# Reshaping a nanobody against a Thermosipho transcriptional regulatory protein

The target is a transcriptional regulatory protein from Thermosipho.

Target sequence: MKTNEIKKGEKIFEEGQEANSVYLIKSGEVVVKFGQLEEKLEKNDVIGIESLINENYTESAIAHTDVKLTELTPEEFKELYSGTDVEKKAIKSFTKRTMKLLGWL

Starting nanobody, numbered sequentially rather than by an antibody scheme: EVQLVESGGGLVQAGESLRLSCAASGSGSRISYAGWYRQPPGKQREGVAAILSGDRTYYAESVKGRFAISKANAKNTVYLQMNSLRPEDTAVYYCKVYIAGQLYWGQGTQVTVSS

A model of the two together, with the target as the first chain:
């Protein structure tokens, strides 16, 4: 588990890359891009949850401002956050984006 | 170029089952997410079932307990198992898939359920 500082405009990960890390946003804003859609995420949001299920990233994540992230392995995230509100919010947020992409929302 | 082929439609009696298939070809990438949609005669297209990351599934209320969506990654194919079919399930069924950052629609397969 480590803290990453990412400058505005830099990519955190790109769609299609092997997903080895989950990121918790500690400060700043991140834009996630998926298909023709995008959303801004902020402090206490989680990105990269595809790593928890051993899948490649299905969205790109770019720093919209300077950001601080906590980078976790899937094992660390499960140990620290399994069953918590942080995990539940992250899954709900990701599910909502995916449902928008499929045109259900 | 990605091509989607739906198959498995047809004419059946109420209470019978059908299994629809949606096979993706022309891409080296796997299907990330998928959904089945249907357009009943004279109505707008509506969502039927979706399969998301971690094989999480969602269904329209009208088909819950009767339909099951699944995905076979080795075949790059999405399925819709349709049990206990009713005349109101009559529609053209379409798959939609997300592959390598893009959405693709199938061309549709007719399902007709007679009473």
């Amino acid at each position: 588990m480590k803290t990453n500082e990412i400058k505005k405009g830099e990519k955190i990960f790109e769609e299609g890359q092997e997903a080895n890390s989950v990121y918790l946003i500690k400060s700043g804003e991140v834009v996630v891009k998926f298909g023709q859609l995008e959303e801004k995420l902020e402090k206490n949001d989680v990105i990269g949850i595809e790593s928890l299920i051993n899948e490649n990233y299905t969205e790109s994540a770019i720093a919209h401002t300077d950001v601080k992230l906590t980078e976790l392995t899937p094992e660390e995230f499960k140990e620290l956050y399994s069953g918590t509100d942080v995990e539940k919010k992250a899954i709900k947020s990701f599910t909502k984006r995916t449902m928008k992409l499929l045109g259900w929302l | 170029e990605v091509q989607l082929v739906e198959s498995g439609g047809g004419l059946v009696q109420a209470g019978e089952s059908l299994r629809l298939s949606c096979a993706a070809s022309g891409s080296g990438s796997r299907i990330s997410y998928a959904g089945w949609y249907r357009q009943p005669p004279g109505k707008q297209r509506e969502g039927v079932a979706a399969i998301l990351s971690g094989d999480r599934t969602y269904y329209a209320e009208s088909v819950k307990g009767r339909f099951a969506i699944s995905k076979a990654n080795a075949k790059n194919t999405v399925y819709l198992q349709m049990n206990s079919l009713r005349p109101e399930d009559t529609a053209v069924y379409y798959c939609k898939v997300y592959i390598a950052g893009q959405l693709y629609w199938g061309q549709g397969t007719q399902v007709t359920v007679s009473s």

Every structure and binding outcome here comes from a computational prediction, not from measurement.

## CDR1, CDR2 and the target helix

Q: What happens when the binder takes Y to F at position 33, G to A at position 54 and Y to E at position 58?

A: Predicted binding is reduced. In CDR1, F33 lacks the hydroxyl that bonded to target T58, and it trades contact with target L101 for F34 and F94. In CDR2, A54 makes no lasting contact, while E58 keeps target M99 but loses T95. Binder R56 also loses its hydrogen bond to T95, although binder K71 gains a salt bridge to target E55. A carboxylate may be a poor replacement for a ring beside methionine, but the three effects cannot be separated.

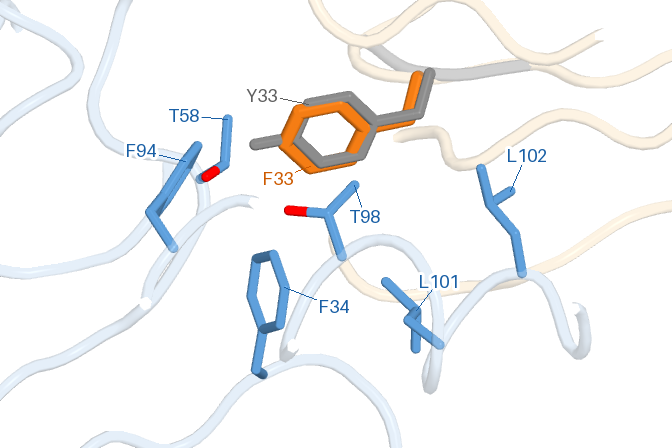
Y to F at position 33, with the old side chain gray, the new one orange, and target F34, T58, F94, T98, L101 and L102 blue. Here and below, any dashes link polar atoms that lie close in one sampled model; the text goes by what most predictions agree on, which may be fewer bonds.

Q: How does the starting design respond to G to S at position 54, Y to H at position 58 and G to Q at position 101?

A: Predicted binding is essentially unchanged. S54 finds no regular partner, and the smaller H58 ring touches target M99 but no longer T95. In CDR3, Q101 rests against target E15, where glycine made a backbone hydrogen bond. Binder R56 loses its bond to T95, while binder A50 and L52 pick up M99 and T95 respectively, perhaps offsetting the losses. None of these substitutions is kept.

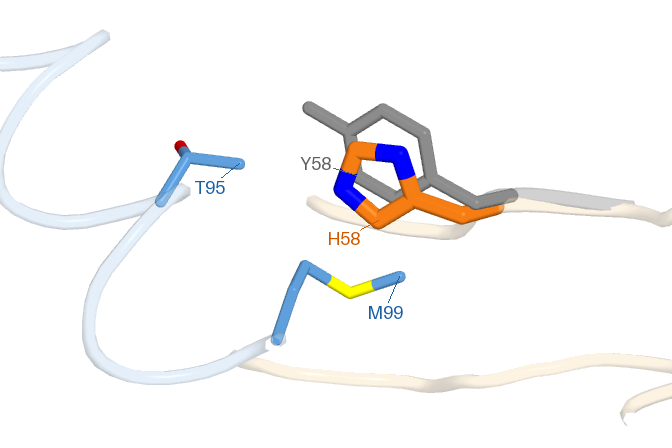
Y to H at position 58, beside target T95 and M99.

Q: What about Y to W at position 58 alone?

A: This variant is predicted to destabilize the complex. Tryptophan covers the same target helix residues as tyrosine, T95 and M99, so its extra bulk reaches no new partner. Binder R56 again lets go of T95, while binder L52 meets it and binder R30 forms a salt bridge with target E55. These mixed changes do not clearly explain the result.

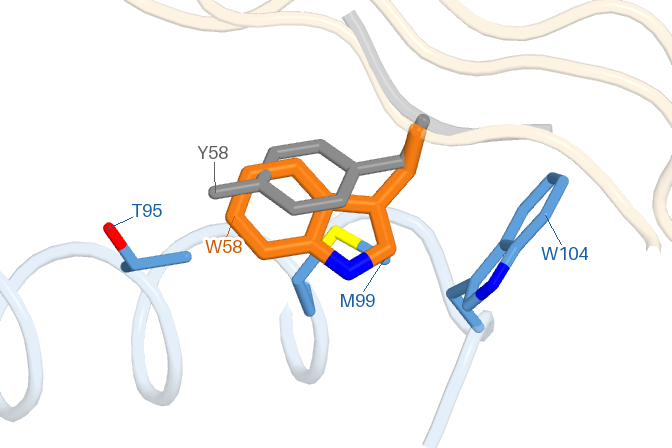
Y to W at position 58, with target T95, M99 and W104.

Q: What does Y to R at position 33 do?

A: It reduces predicted binding. Arginine keeps a hydrogen bond to target T58 and adds one to T98, and binder S53 gains one to target E55. However, the tyrosine's close packing against target T58 and L102 disappears. Extra hydrogen bonds apparently do not make up for placing a flexible, charged chain in a partly nonpolar site.

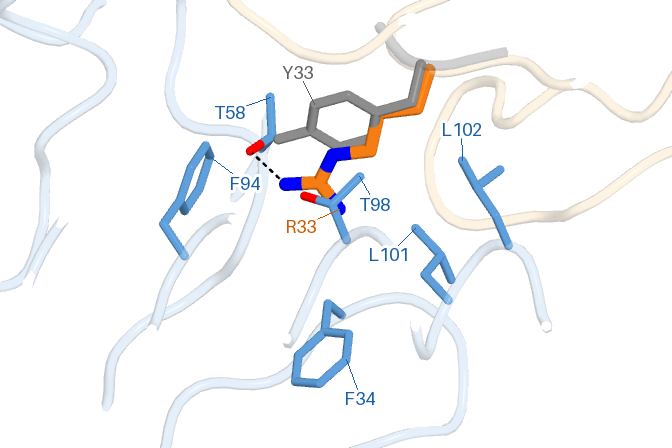
Y to R at position 33, among target T58, T98, L101 and L102.

## CDR3, CDR2 and the target's helix and loops

Q: What is the effect of L to F at position 103?

A: Predicted binding is sharply reduced. The CDR3 leucine lies against target L101, and phenylalanine reaches both L101 and L102. The contacts give no evident reason for so large a drop, though a flat, rigid ring may fit here less well than a branched chain.

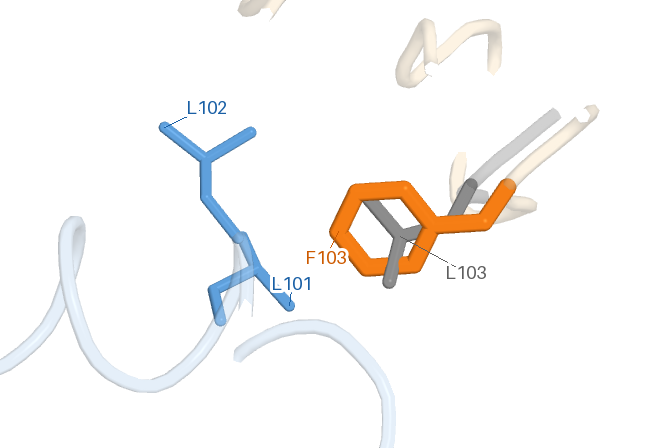
L to F at position 103, next to target L101 and L102.

Q: How does Y, in the substitution L to Y at position 52, affect the complex?

A: It is predicted to destabilize it. Leucine in CDR2 sits on target T98 and M99, and tyrosine extends to T95 as well. Binder R56 and Y58 both lose T95, and binder Y98 loses its packing with target G35, although new contacts form with target F94, W104 and T58. The larger side chain may be displacing its neighbours along the helix.

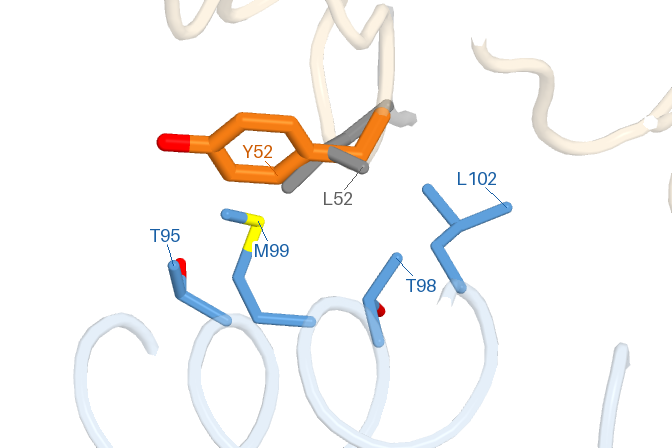
L to Y at position 52, with target T95, T98, M99 and L102.

Q: What follows from L to Y at position 103?

A: The variant is predicted to destabilize the complex greatly. Tyrosine touches target L101 just as leucine does, but binder Y98 loses both its hydrogen bond and its packing with target G35, and binder R56 loses its bond to target T95. With two aromatic replacements faring badly, position 103 seems to have little tolerance for a ring.

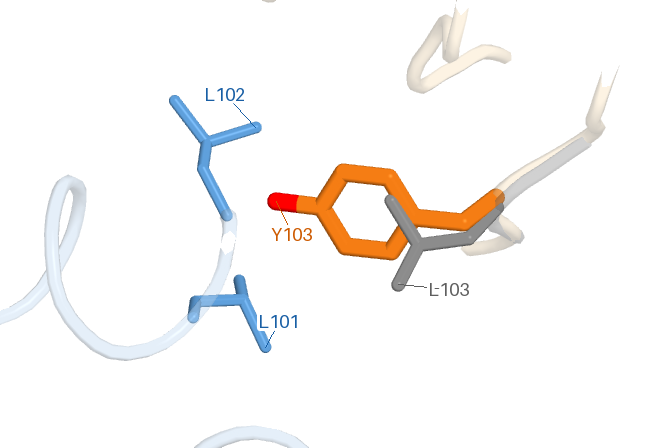
L to Y at position 103 near target L101 and L102, with the old binder laid onto the new pose.

Q: And A to P at position 100?

A: Predicted binding stays about level, so alanine remains. Proline sits more closely against target E15, which alanine only grazes, while binder L52 loses contact with target T98. CDR3 appears to accept a more constrained backbone here without profiting from it.

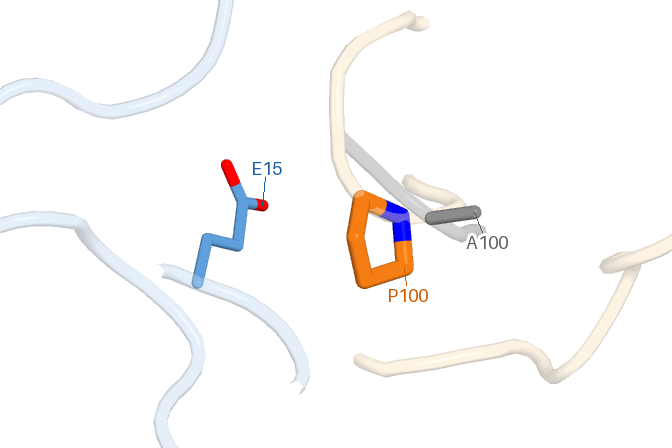
A to P at position 100, beside target E15.

Q: What comes of G to N at position 54?

A: Predicted binding is reduced. Glycine only brushes target I53 and E55, whereas asparagine settles against target I53. Meanwhile, binder L52 exchanges target M99 for T95, and binder R56 loses its hydrogen bond to T95. The new contact may come at the price of a less favorable seating of CDR2.

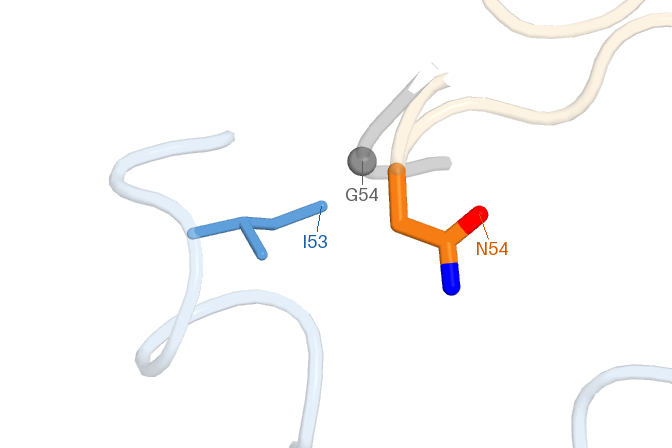
G to N at position 54, beside target I53.

Q: How does a variant fare with A to E at position 50, L to F at position 52 and L to F at position 103?

A: Predicted binding is greatly reduced, and the binder cannot be placed reliably enough to read new contacts. Originally, A50 meets target W104, L52 meets T98 and M99, and L103 meets L101, all through nonpolar side chains. F103 is very costly alone and could account for the result. A charge beside the tryptophan or a ring at position 52 may add to the cost.

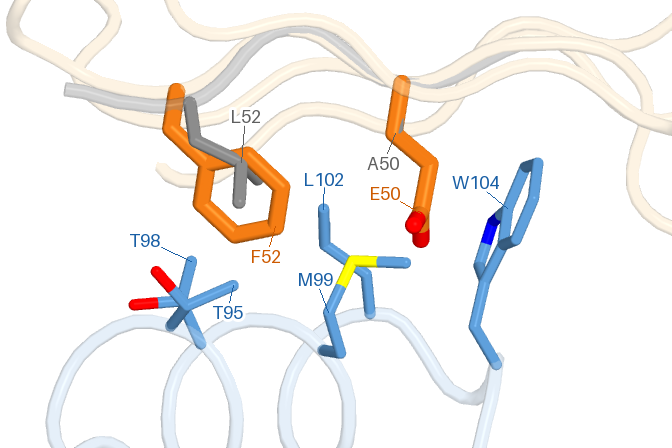
L to F at position 52 and A to E at position 50, laid onto the earlier design's pose near target T95, T98, M99, L102 and W104.

Q: What if S to R at position 53, Y to W at position 98 and L to I at position 103 are combined?

A: Together they are predicted to destabilize the complex severely, leaving no trustworthy bound arrangement. In the starting design, S53 skims target I53, E55 and F94, Y98 hydrogen-bonds to target E15 and the G35 backbone, and both Y98 and L103 touch target L101. Reshaping two neighbours of that leucine may disturb CDR3, but no single substitution can be blamed.

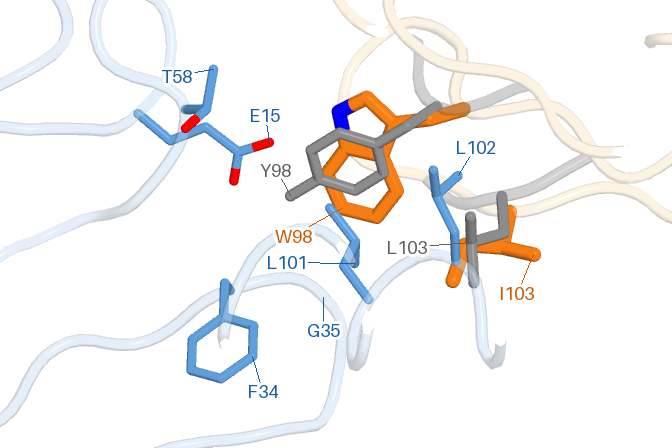
Y to W at position 98 and L to I at position 103, with target E15, G35, L101 and L102.

## The surface around target F94

Q: What does S to I at position 53 do on its own?

A: Predicted binding is improved, and this variant becomes the best design so far. Where serine hardly reaches the target, isoleucine nestles against target I49, E50, I53 and F94. Binder L52 also gains target L102. Covering this largely hydrophobic patch probably outweighs the losses: binder Y33 and Y98 give up packing with target L101 and G35 respectively, and binder R56 loses its bond to target T95.

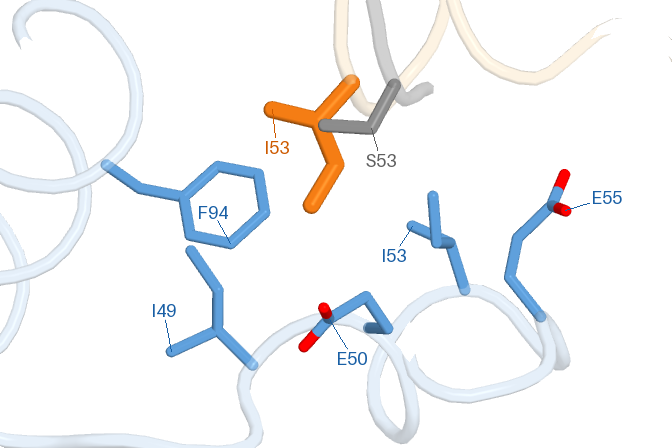
S to I at position 53, among target I49, E50, I53, E55 and F94.

Q: With binder I53 in place, what is the effect of Y to H at position 33?

A: The substitution is predicted to stabilize the complex and is carried forward. Histidine loses the hydrogen bond to target T58 but keeps the tyrosine's packing against T58, F94, T98 and L102. Nearby, binder A50 gains target M99, binder L52 trades L102 for T95, and binder I53 trades I49 and E50 for E55. The hydroxyl is evidently dispensable, and a smaller ring may let the surrounding residues settle more comfortably.

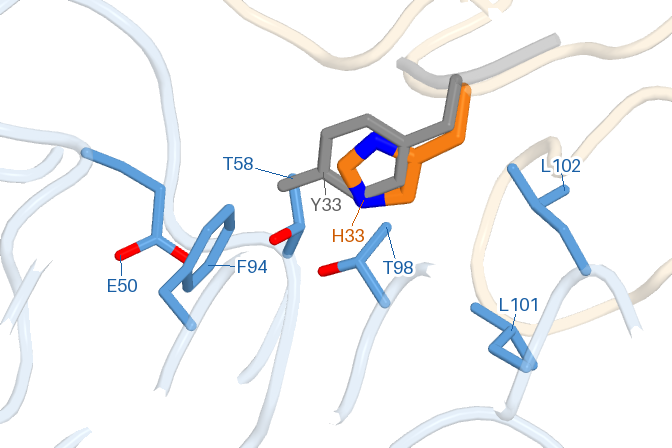
Y to H at position 33, with target T58, F94, T98 and L102.

## The helix face and the loop at target E15

Q: What happens on adding Y to F at position 58, A to G at position 100 and Q to E at position 102?

A: Predicted binding is improved, and all three join the best design so far. F58 retains target T95 and M99, G100 only grazes target E15 as alanine did, and neither Q102 nor E102 has a steady partner. Binder R56 regains its hydrogen bond to T95. Binder Y98 moves against target T58, giving up its bond to E15 and its packing with E15 and G35. A less polar ring, a more flexible CDR3 or the added charge could each contribute, and none is tested alone.

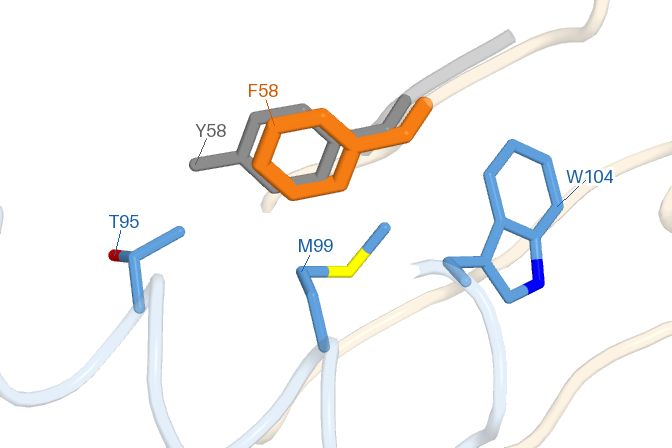
Y to F at position 58, with target T95, M99 and W104.

Q: How does S to R at position 32 compare with that design?

A: Predicted binding is about the same, and serine stays. Serine makes only glancing contact with target T58. Arginine forms a salt bridge with target E15, bonds to the backbone of N56 and Y57, and lies along N56 and T58. Binder G101 also gains a backbone hydrogen bond with target G35. The cost of immobilizing a long, charged chain and stripping away its water may cancel these gains.

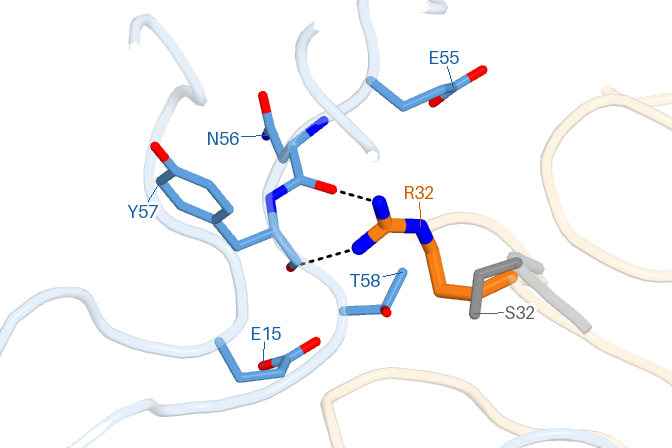
S to R at position 32, near target E15, E55, N56, Y57 and T58.

Q: What about G to Y at position 101?

A: It is predicted to destabilize the complex, so glycine is retained. The ring lies against target E15 and G16, but the backbone hydrogen bond to E15 is gone, and binder Y98 loses its packing with target T58. Glutamine also removed that bond in an earlier, neutral combination, so the ring's bulk or the change at Y98 may matter more than the bond itself.

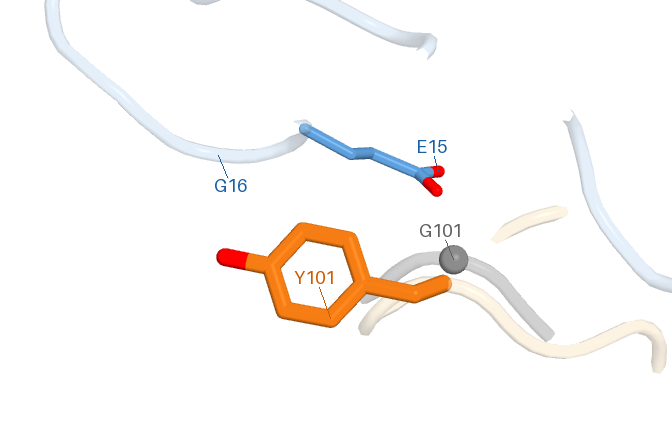
G to Y at position 101, beside target E15 and G16.

## The interface as a whole

The best design overall carries Y to H at position 33, S to I at position 53, Y to F at position 58, A to G at position 100 and Q to E at position 102. Its predicted binding is greatly improved over the start, and its interface is modelled with confidence.

Final sequence: EVQLVESGGGLVQAGESLRLSCAASGSGSRISHAGWYRQPPGKQREGVAAILIGDRTFYAESVKGRFAISKANAKNTVYLQMNSLRPEDTAVYYCKVYIGGELYWGQGTQVTVSS

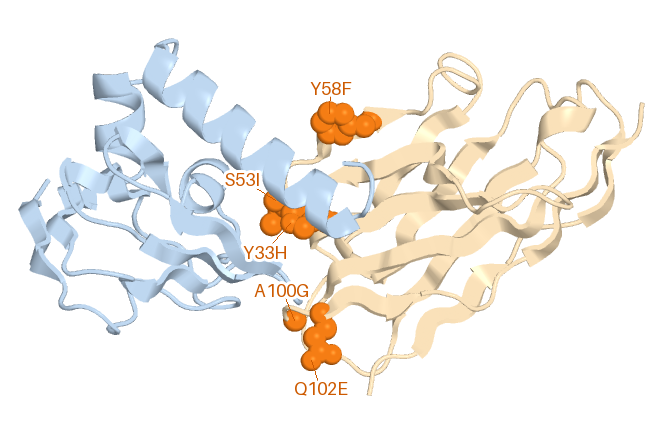
The whole final complex, with the target pale blue, the binder pale orange and the side chains that differ from the start as orange spheres.

The predictions favor a binder that covers the target's helix from F94 to L102 with moderately sized, mostly nonpolar side chains. In the binder, that means a compact histidine ring at position 33, leucine at 52, phenylalanine at 58, and isoleucine at 53 reaching target I53 and F94. Small binder A50 sits against target M99 and W104, and binder L103 against target L101.

Hydrogen bonds surround this core: binder Y37 and K96 to the target L102 backbone, Y37 to target W104, binder R56 to target T95, binder Y98 to the target G35 and T58 backbones, and the binder G101 backbone to target E15.

The predictions most strongly disfavor phenylalanine or tyrosine at binder position 103. They also argue against arginine at 33, tyrosine at 52 or 101, asparagine at 54 and tryptophan at 58. On this surface, a close fit appears to count for more than added bulk or extra salt bridges.